# Reshaping a Nanobody Surface Against an Archaeal PIN-Domain Protein

The surface covered by this binder is mixed in character. Aromatic and aliphatic side chains form its greasy ground, while acidic residues and an arginine add charge around them. It belongs to a ribonuclease PIN domain-containing protein from Archaea, of which the chain used here may be a single domain. The binder is a nanobody, a single antibody domain that meets its target mainly through three loops, CDR1, CDR2 and CDR3. Both chains are numbered sequentially from their first residue.

Target: MTVYVVDTSAILANFVGEEMVAPVRVYDELLKYKDEIPDYLYTFYEERLRFFEPSEESLGKVIEAAKRTGDYHRLSETDLHLIALAMDFNGVVVTNDLSVQNVCKVLNVRYMSYLSKEISKVFEWEIVCKSCGKVLDKKYDVCPYCGGEVGYRIKRSRKI

Starting binder: QVQLQESGGGLVQAGGSLRLSCAASGSIFSLNVMGWYRQAPGKQRELLASIPPSGSANYADSVKDRFTISRDNAKNTVYLQINSLKPEDTAVYYCNSNVLRLSSGRINYWGQGTQVTVSS

This is the structural model for those sequences.
Amino acid sequence: MTVYVVDTSAILANFVGEEMVAPVRVYDELLKYKDEIPDYLYTFYEERLRFFEPSEESLGKVIEAAKRTGDYHRLSETDLHLIALAMDFNGVVVTNDLSVQNVCKVLNVRYMSYLSKEISKVFEWEIVCKSCGKVLDKKYDVCPYCGGEVGYRIKRSRKI
Amino acid sequence: QVQLQESGGGLVQAGGSLRLSCAASGSIFSLNVMGWYRQAPGKQRELLASIPPSGSANYADSVKDRFTISRDNAKNTVYLQINSLKPEDTAVYYCNSNVLRLSSGRINYWGQGTQVTVSS
């Protein structure tokens, strides 16, 4: 299971991953933009996006690395927390920022770019039971087949 | 939904040790912050220790030398090792699971608690 580490920009670009974490700073930033998130993604993020503080150890390593590369002055505190949280979770940083990517390279932290808002609209969603795996026709309170938890999953998308 | 069940409490002599366990059920344990609290009669519930999924534990100053929190994600279980117990540690000990979500904000799930009684 891959843990994606996301910031405000990635969320507002409608990035989706099966498991996502973000710094608590991103939660505070997103409160300002709640109306800009489509309802179907809002439900998905409610289930799949969690917010944490990075450890002091990882944050210290990120700051030191950013100073060595000369990127420190170009990175916000949220950017530093993003990279540190990825170290904590052994996750993949989702970013288009080259300075963030450069620090990730130095620290051997995985990263990827994200797609535009329009490309995110081609992903298809299905409703599934997390326990038995059955695909469902609506979001039931509990799975009608096994009583398990019901949630959303991204269908495998095709390149066009 | 997370359901939490504590175990491992009981009566122990001062200077003794106990290992509390909290078994979690449900699908969201692996990405929640787990914690231990206690509440003595007539006192407010206090946080003792917390451990996020990444494993970087945090402790209240009053217990950091004697208590250790750990988690086993494969067993969906969090532990609290409580050493060098004193009569003032007598309380009901509660397991907590919490998560910060975009719409719901911070959500806390609580166990029913396990009694720890330390005799002199």

In the starting complex, CDR3 lay across the target's helical residues V24, Y27, L30, Y42, Y45 and E46 and its strand residue F51. CDR1 lay near E19, R50 and F52 of the target's strands, and CDR2 met F52, D88 and F89. The structures were computed models, and calculation, not experiment, decided whether each replacement was taken to raise, lower or preserve binding. Each mutant was compared with the current lead, the best design up to that point.

## R101L

Following R101L, the complex with the target was predicted to be more stable, and the mutant became the current lead. Position 101 is in CDR3. R101 had rested against the target's E46, with its positive charge close to that of the target's R50. L101 lay against both E46 and R50, although L31 in CDR1 gave up its own contact with R50. Touching both target residues at once probably helped.

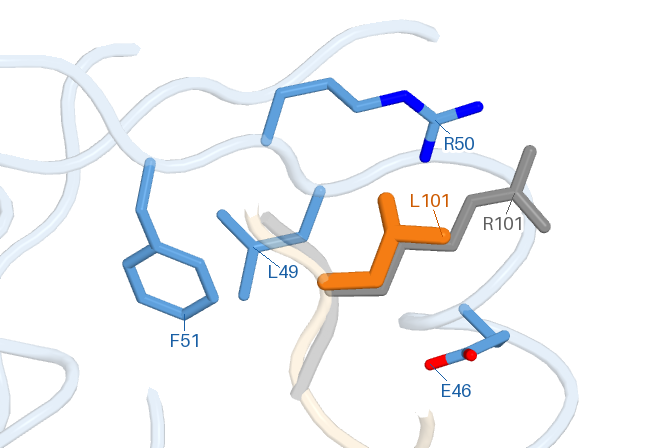
Close-up of R101L, with the old side chain gray, the new one orange, and the target's E46, L49, R50 and F51 blue. Each close-up shows one of several predicted models, with close polar atoms joined by dashes; the text goes by what most predictions agree on, which may be fewer bonds.

## L100V + L101I

If L100V + L101I were made, binding of this binder to the target would probably be compromised, so the lead was kept. Both positions are in CDR3. L100 had touched the target's V24, Y27 and F51 and shared a backbone-to-backbone hydrogen bond with F51. V100 kept all of this except V24, a loss that fits its smaller size. I101 held R50 but lost E46. Nearby, the backbone hydrogen bond of L102 moved from E46 to K34, and S104 lost its hydrogen bonds to E46 while S103 gained one. The two replacements cannot be judged separately here.

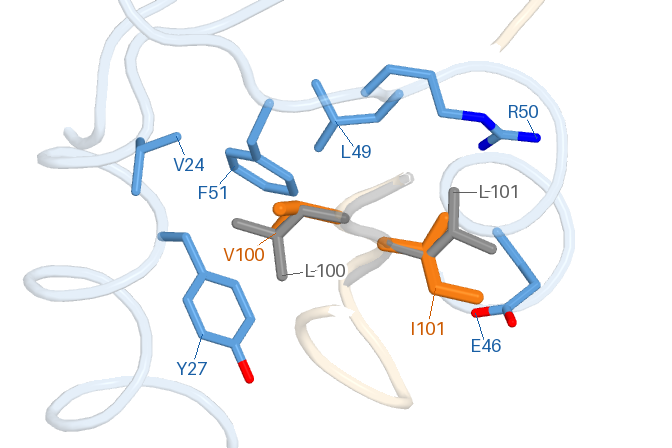
Close-up of L100V and L101I beside the target's V24, Y27, E46, L49, R50 and F51.

## L100I + L101S

The L100I + L101S variant was predicted to bind far less strongly, and the lead did not change. I100 reproduced every contact of L100, including the backbone hydrogen bond with the target's F51. S101 exchanged leucine's contacts with E46 and R50 for a hydrogen bond to E46. S103 also gained a hydrogen bond to E46, while S104 lost its backbone one. The small serine covers less of the target than leucine, which may have contributed, but the pair was tested only together.

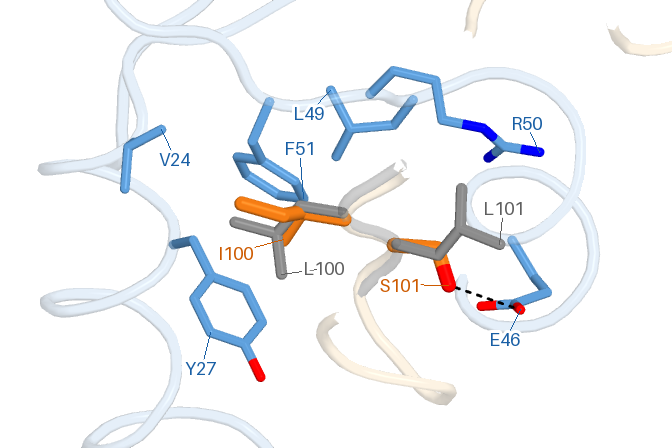
Close-up of L100I and L101S beside the target's V24, Y27, E46, L49, R50 and F51.

## L101I

L101I within the binding region of the binder was predicted to disfavor binding to the target, and the lead stayed in place. This mutant isolated position 101. I101 still touched the target's E46 but no longer R50. Backbone hydrogen bonds also disappeared, from L100 to F51 and from L102 and S104 to E46, with only a new S103 hydrogen bond to E46 in return. Leucine and isoleucine are equally large and greasy, so the shape of the side chain probably mattered.

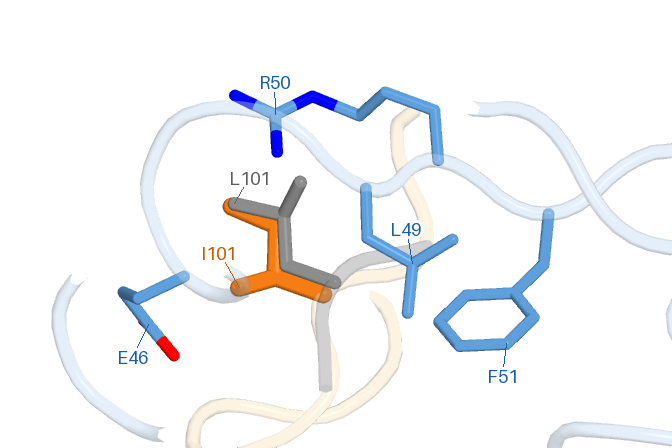
Close-up of L101I beside the target's E46, L49, R50 and F51.

## S56H

Predicted binding strength for the S56H variant seemed higher than for the current lead, and H56 was carried forward. Position 56 is in CDR2. S56 had made a hydrogen bond to the target's D88. H56 lay against D88 and also the neighboring S55. The larger side chain probably helped by covering more of the target.

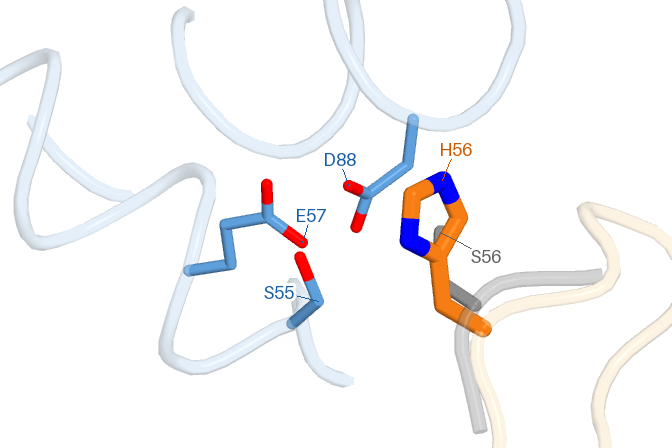
Close-up of S56H beside the target's S55, E57 and D88.

## L31I + S54T

Paired replacement in CDR1 and CDR2, L31I + S54T in the binder — predicted to leave binding to the target about as it was. The lead was retained. L31 had only grazed the target's R50 and F52, whereas I31 settled against R50. T54 kept the contacts of S54 with D88 and F89. Both replacements stay close to the original in size and polarity, which fits the small effect.

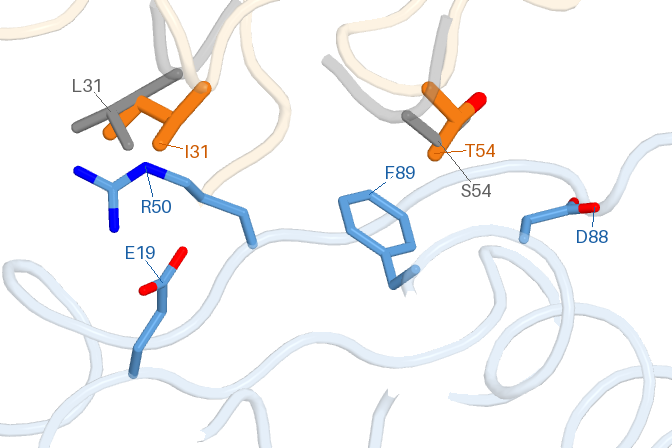
Close-up of L31I and S54T beside the target's E19, R50, D88 and F89.

## L101K

Following L101K, the complex with the target was predicted to be about equally stable, so L101 stayed in the lead. K101 kept leucine's contacts with the target's E46 and R50 while bringing a positive charge close to R50. Attraction to the acidic E46 may have offset that repulsion. Position 101 evidently did not have to be greasy in these models.

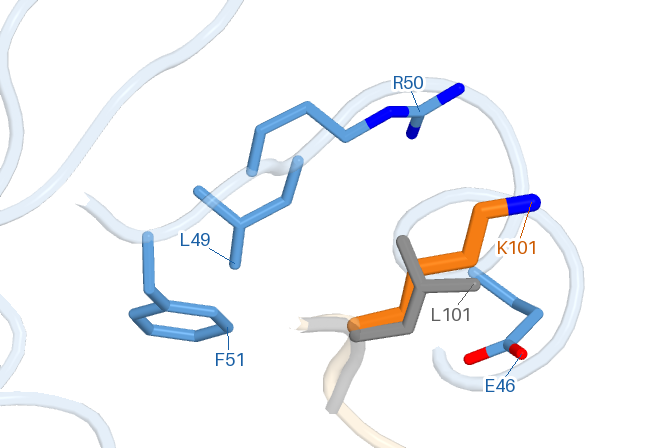
Close-up of L101K beside the target's E46, L49, R50 and F51.

## P53A

If P53A were made, binding of this binder to the target would probably be badly compromised, and P53 was kept. This CDR2 proline had rested against the target's F52 and F89. A53 merely brushed F89, and a new contact between L31 and R50 did not make up for the loss. Alanine is probably too small to fill the proline's place beside the two aromatic residues.

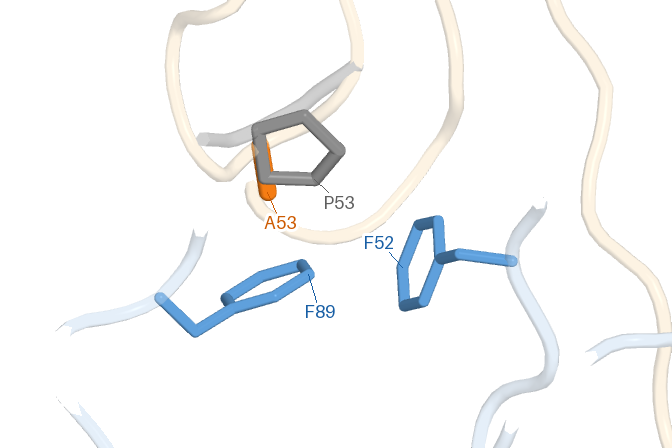
Close-up of P53A beside the target's F52 and F89.

## S54D + L102I

The S54D + L102I variant was predicted to bind far less strongly, and neither replacement was adopted. In CDR2, D54 kept contact with the target's D88 but lost F89, and it set two negative charges close together. In CDR3, I102 preserved leucine's contacts with L30, Y42, Y45 and F51, added E46, and kept the backbone hydrogen bond to E46. Elsewhere, L31 gained R50, H56 lost D88, and L100 lost its backbone hydrogen bond with F51. Charge repulsion at D88 is a likely contributor, though the pair leaves the shares unsettled.

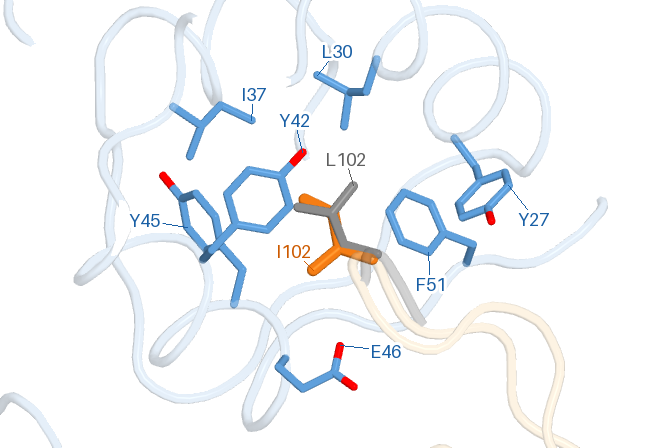
Close-up of L102I beside the target's Y27, L30, I37, Y42, Y45, E46 and F51.

## P53L + G105I

P53L + G105I within the binding region of the binder was predicted to disfavor binding to the target strongly, and the lead was unchanged. P53 had touched the target's F52 and F89, while G105, in CDR3, had only skimmed Y27. The model did not place this mutant reliably on the target, so its new contacts cannot be described and the cause remains open.

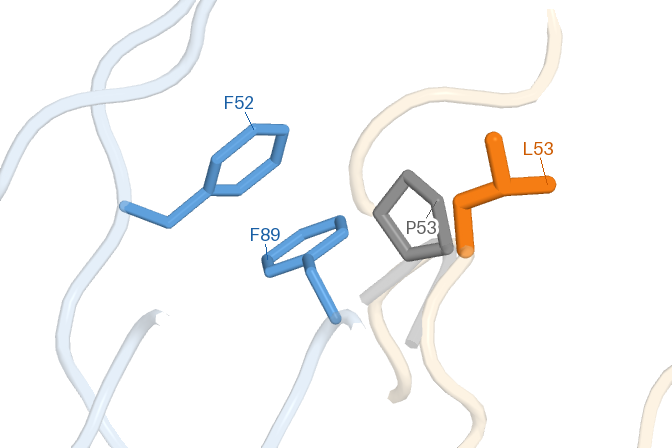
Close-up of P53L, with the variant laid onto the earlier design's pose, beside the target's F52 and F89.

## P52Y + L101R

Predicted binding strength for the P52Y + L101R variant seemed higher than for the current lead, and both replacements were carried forward. P52, in CDR2, had just grazed the target's F52. The side chain of Y52 made hydrogen bonds to the backbone of E53, P54 and S55 and lay against P54, S55, D88 and F89. R101 restored the starting residue. It now touched both E46 and R50, and its side chain made a hydrogen bond to the backbone of E46, despite the like charge near R50.

In CDR1, S30 gained a backbone hydrogen bond to R50, and L31 reached V3 and E19. In CDR2, P53 lost F52, S54 lost F89 and H56 lost S55. The large aromatic tyrosine probably contributed by covering more of the target, but this pair does not divide the credit.

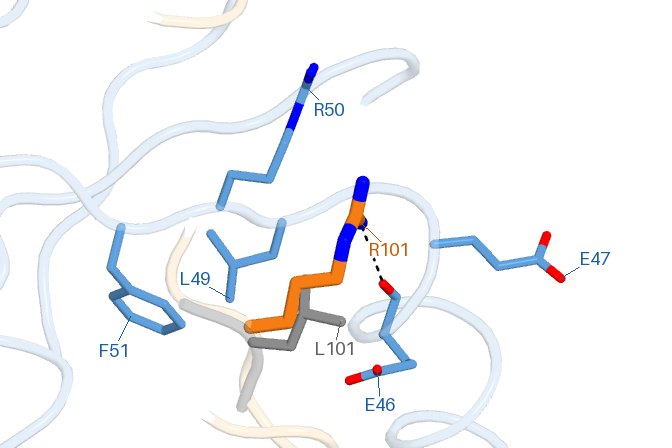
Close-up of L101R beside the target's E46, E47, L49, R50 and F51.

## Y52K

Single CDR2 replacement, Y52K in the binder — predicted to weaken binding to the target severely. Y52 remained in the lead. K52 only skimmed the target's E53, losing the tyrosine's hydrogen bonds and its contacts with P54, S55, D88 and F89. The CDR1 contacts of S30 with R50 and of L31 with V3 and E19 went too. P53 regained F52, S54 regained F89 and L102 gained L30, without rescuing the prediction. Lysine has no aromatic ring to lay against this surface, a probable reason for the loss.

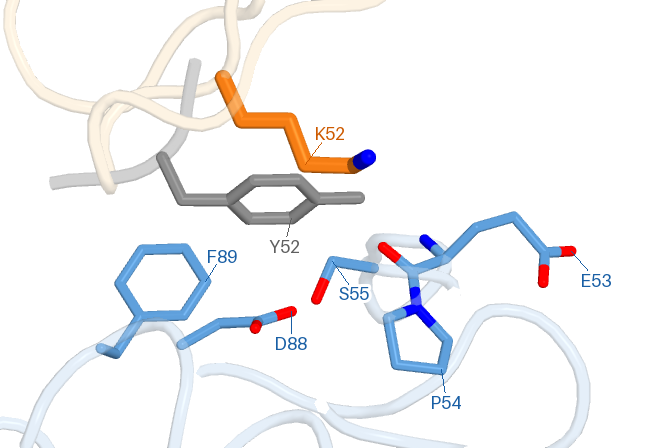
Close-up of Y52K beside the target's E53, P54, S55, D88 and F89.

## L100I + L102T

Following L100I + L102T, the complex with the target was predicted to be far less stable, and both leucines were kept. I100 again matched the contacts of L100. T102 still touched the target's Y42, Y45 and F51, and it added side-chain hydrogen bonds to the backbone of Y42 and E46, among other hydrogen bonds to E46. S30 lost its bond to R50, and L31 lost V3. Threonine is smaller and more polar than leucine, which may suit this largely aromatic pocket poorly, but the pair does not prove it.

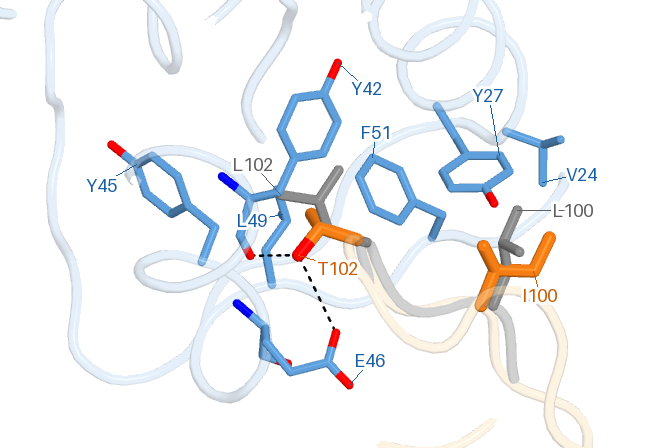
Close-up of L100I and L102T beside the target's V24, Y27, Y42, Y45, E46, L49 and F51.

## R101T

If R101T were made, binding of this binder to the target would probably be compromised, so R101 was retained. T101 made a hydrogen bond to the target's E46 but lost the arginine's wider contact with E46 and R50 and its hydrogen bond to the E46 backbone. S30 and V99 also lost their contacts with R50. The shorter side chain probably could not span both target residues.

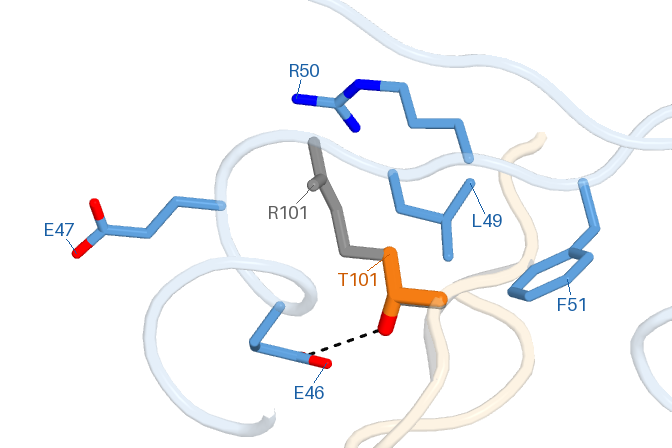
Close-up of R101T beside the target's E46, E47, L49, R50 and F51.

## R101P

The R101P variant was predicted to bind less strongly, and the lead again stood. P101 only skimmed the target's Y27, E46, L49, R50 and F51. S103 gained a hydrogen bond to E46, but S30 and N32 lost theirs to R50, and L100 lost V24. Proline is compact and uncharged, so it probably could not replace arginine's hold on E46 and R50.

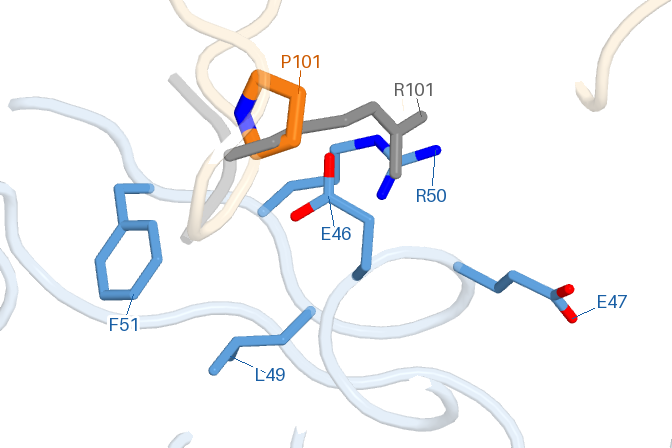
Close-up of R101P beside the target's E46, E47, L49, R50 and F51.

## P53A + R101S

P53A + R101S within the binding region of the binder was predicted to disfavor binding to the target strongly, and neither was adopted. P53 had touched the target's F89, but A53 made no lasting contact. S101 only brushed Y27, E46 and F51. S54 gained F89 and L102 gained Y27, while S30 lost its bond to R50, Y52 lost P54, and S54 lost its backbone-to-backbone hydrogen bond with D88. Both new side chains are small, which probably left target surface uncovered, though their shares are unknown.

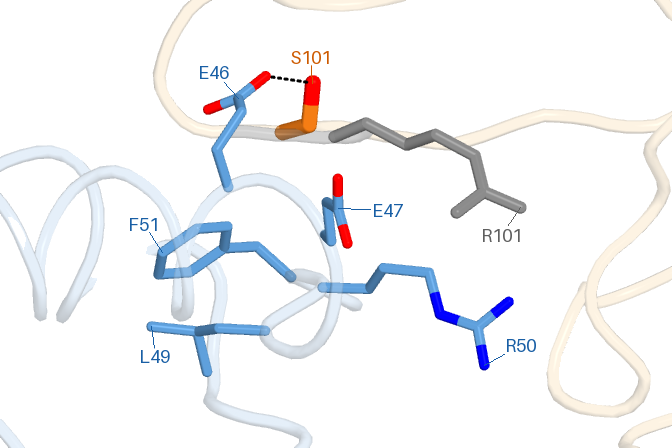
Close-up of R101S beside the target's E46, E47, L49, R50 and F51.

## S54H + L100V

Predicted binding strength for the S54H + L100V variant seemed far lower than for the current lead, which was kept. S54 had held the target's D88 through contact and hydrogen bonds from both its backbone and its side chain. H54 instead made a side-chain hydrogen bond to the backbone of F89 and lay against N90. V100 lost V24, as before. H56 gained D88 and L102 gained L30, but L31 lost V3, N32 lost its bond to R50, and Y52 lost P54. The bulkier histidine may have disturbed the fit at D88, but the pair does not isolate it.

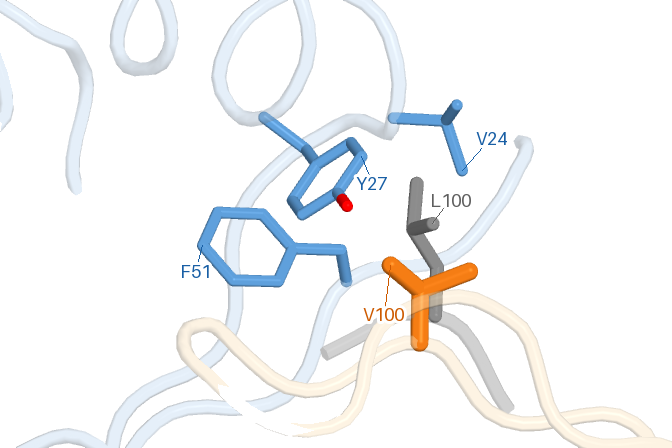
Close-up of L100V, with the old binder laid onto the new pose, beside the target's V24, Y27 and F51.

## Y52F

Single CDR2 replacement, Y52F in the binder — predicted to leave binding to the target about as it was, so Y52 stayed. F52 kept the contacts with the target's P54, S55, D88 and F89 but lost the hydrogen bonds to the backbone of E53, P54 and S55. The side chain of N58 gained one to the backbone of E56. Since the ring was all that remained, it probably mattered more than the hydroxyl.

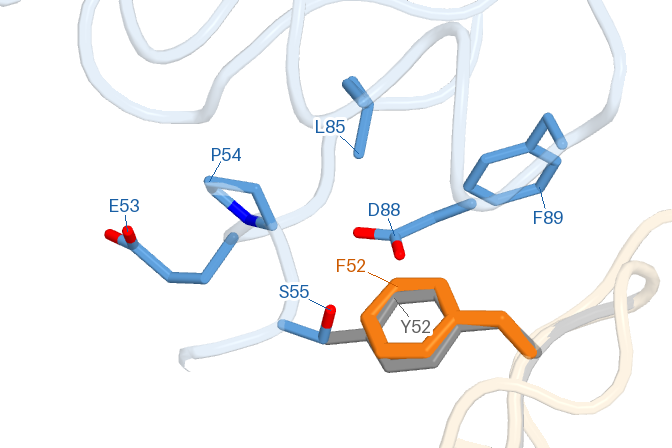
Close-up of Y52F beside the target's E53, P54, S55, L85, D88 and F89.

## The Final Design

The best design overall was the P52Y + L101R mutant, which also carried S56H. Because position 101 had returned to arginine, it differed from the starting binder only by P52Y and S56H. Its predicted binding was far stronger than that of the start.

Final binder: QVQLQESGGGLVQAGGSLRLSCAASGSIFSLNVMGWYRQAPGKQRELLASIYPSGHANYADSVKDRFTISRDNAKNTVYLQINSLKPEDTAVYYCNSNVLRLSSGRINYWGQGTQVTVSS

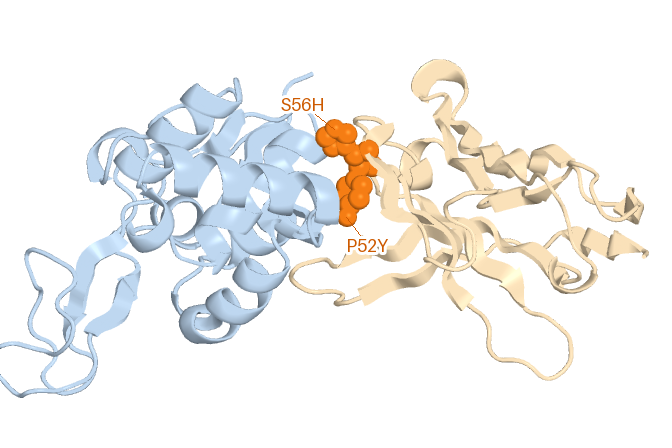
The whole final complex, with the target pale blue, the binder pale orange, and the side chains that differ from the start shown as orange spheres.

## What This Target Wants from a Binder

The predictions favored a broad aromatic side chain at position 52, lying against the target's P54, S55, D88 and F89. Tyrosine and phenylalanine ranked about level, while lysine fared far worse. Beside it, they favored proline at 53, since alanine alone was costly, and histidine over serine at 56, near D88.

At 101, they favored a side chain able to touch both E46 and R50. Leucine and lysine ranked about level, and arginine served well alongside Y52. Isoleucine, threonine and proline fell short, and serine appeared only in pairs that did badly.

Other lessons are less certain. Leucines at 100 and 102 filled the greasy ground around V24, Y27, Y42, Y45 and F51, and every mutant that changed them ranked lower, but always with a second replacement. Position 54 seemed to want something small and uncharged near D88: threonine was tolerated alongside L31I, while aspartate and histidine appeared only in failing pairs. The predictions thus advise against losing the ring at 52, trimming P53, or shortening the reach at 101, and they urge caution about adding negative charge beside D88.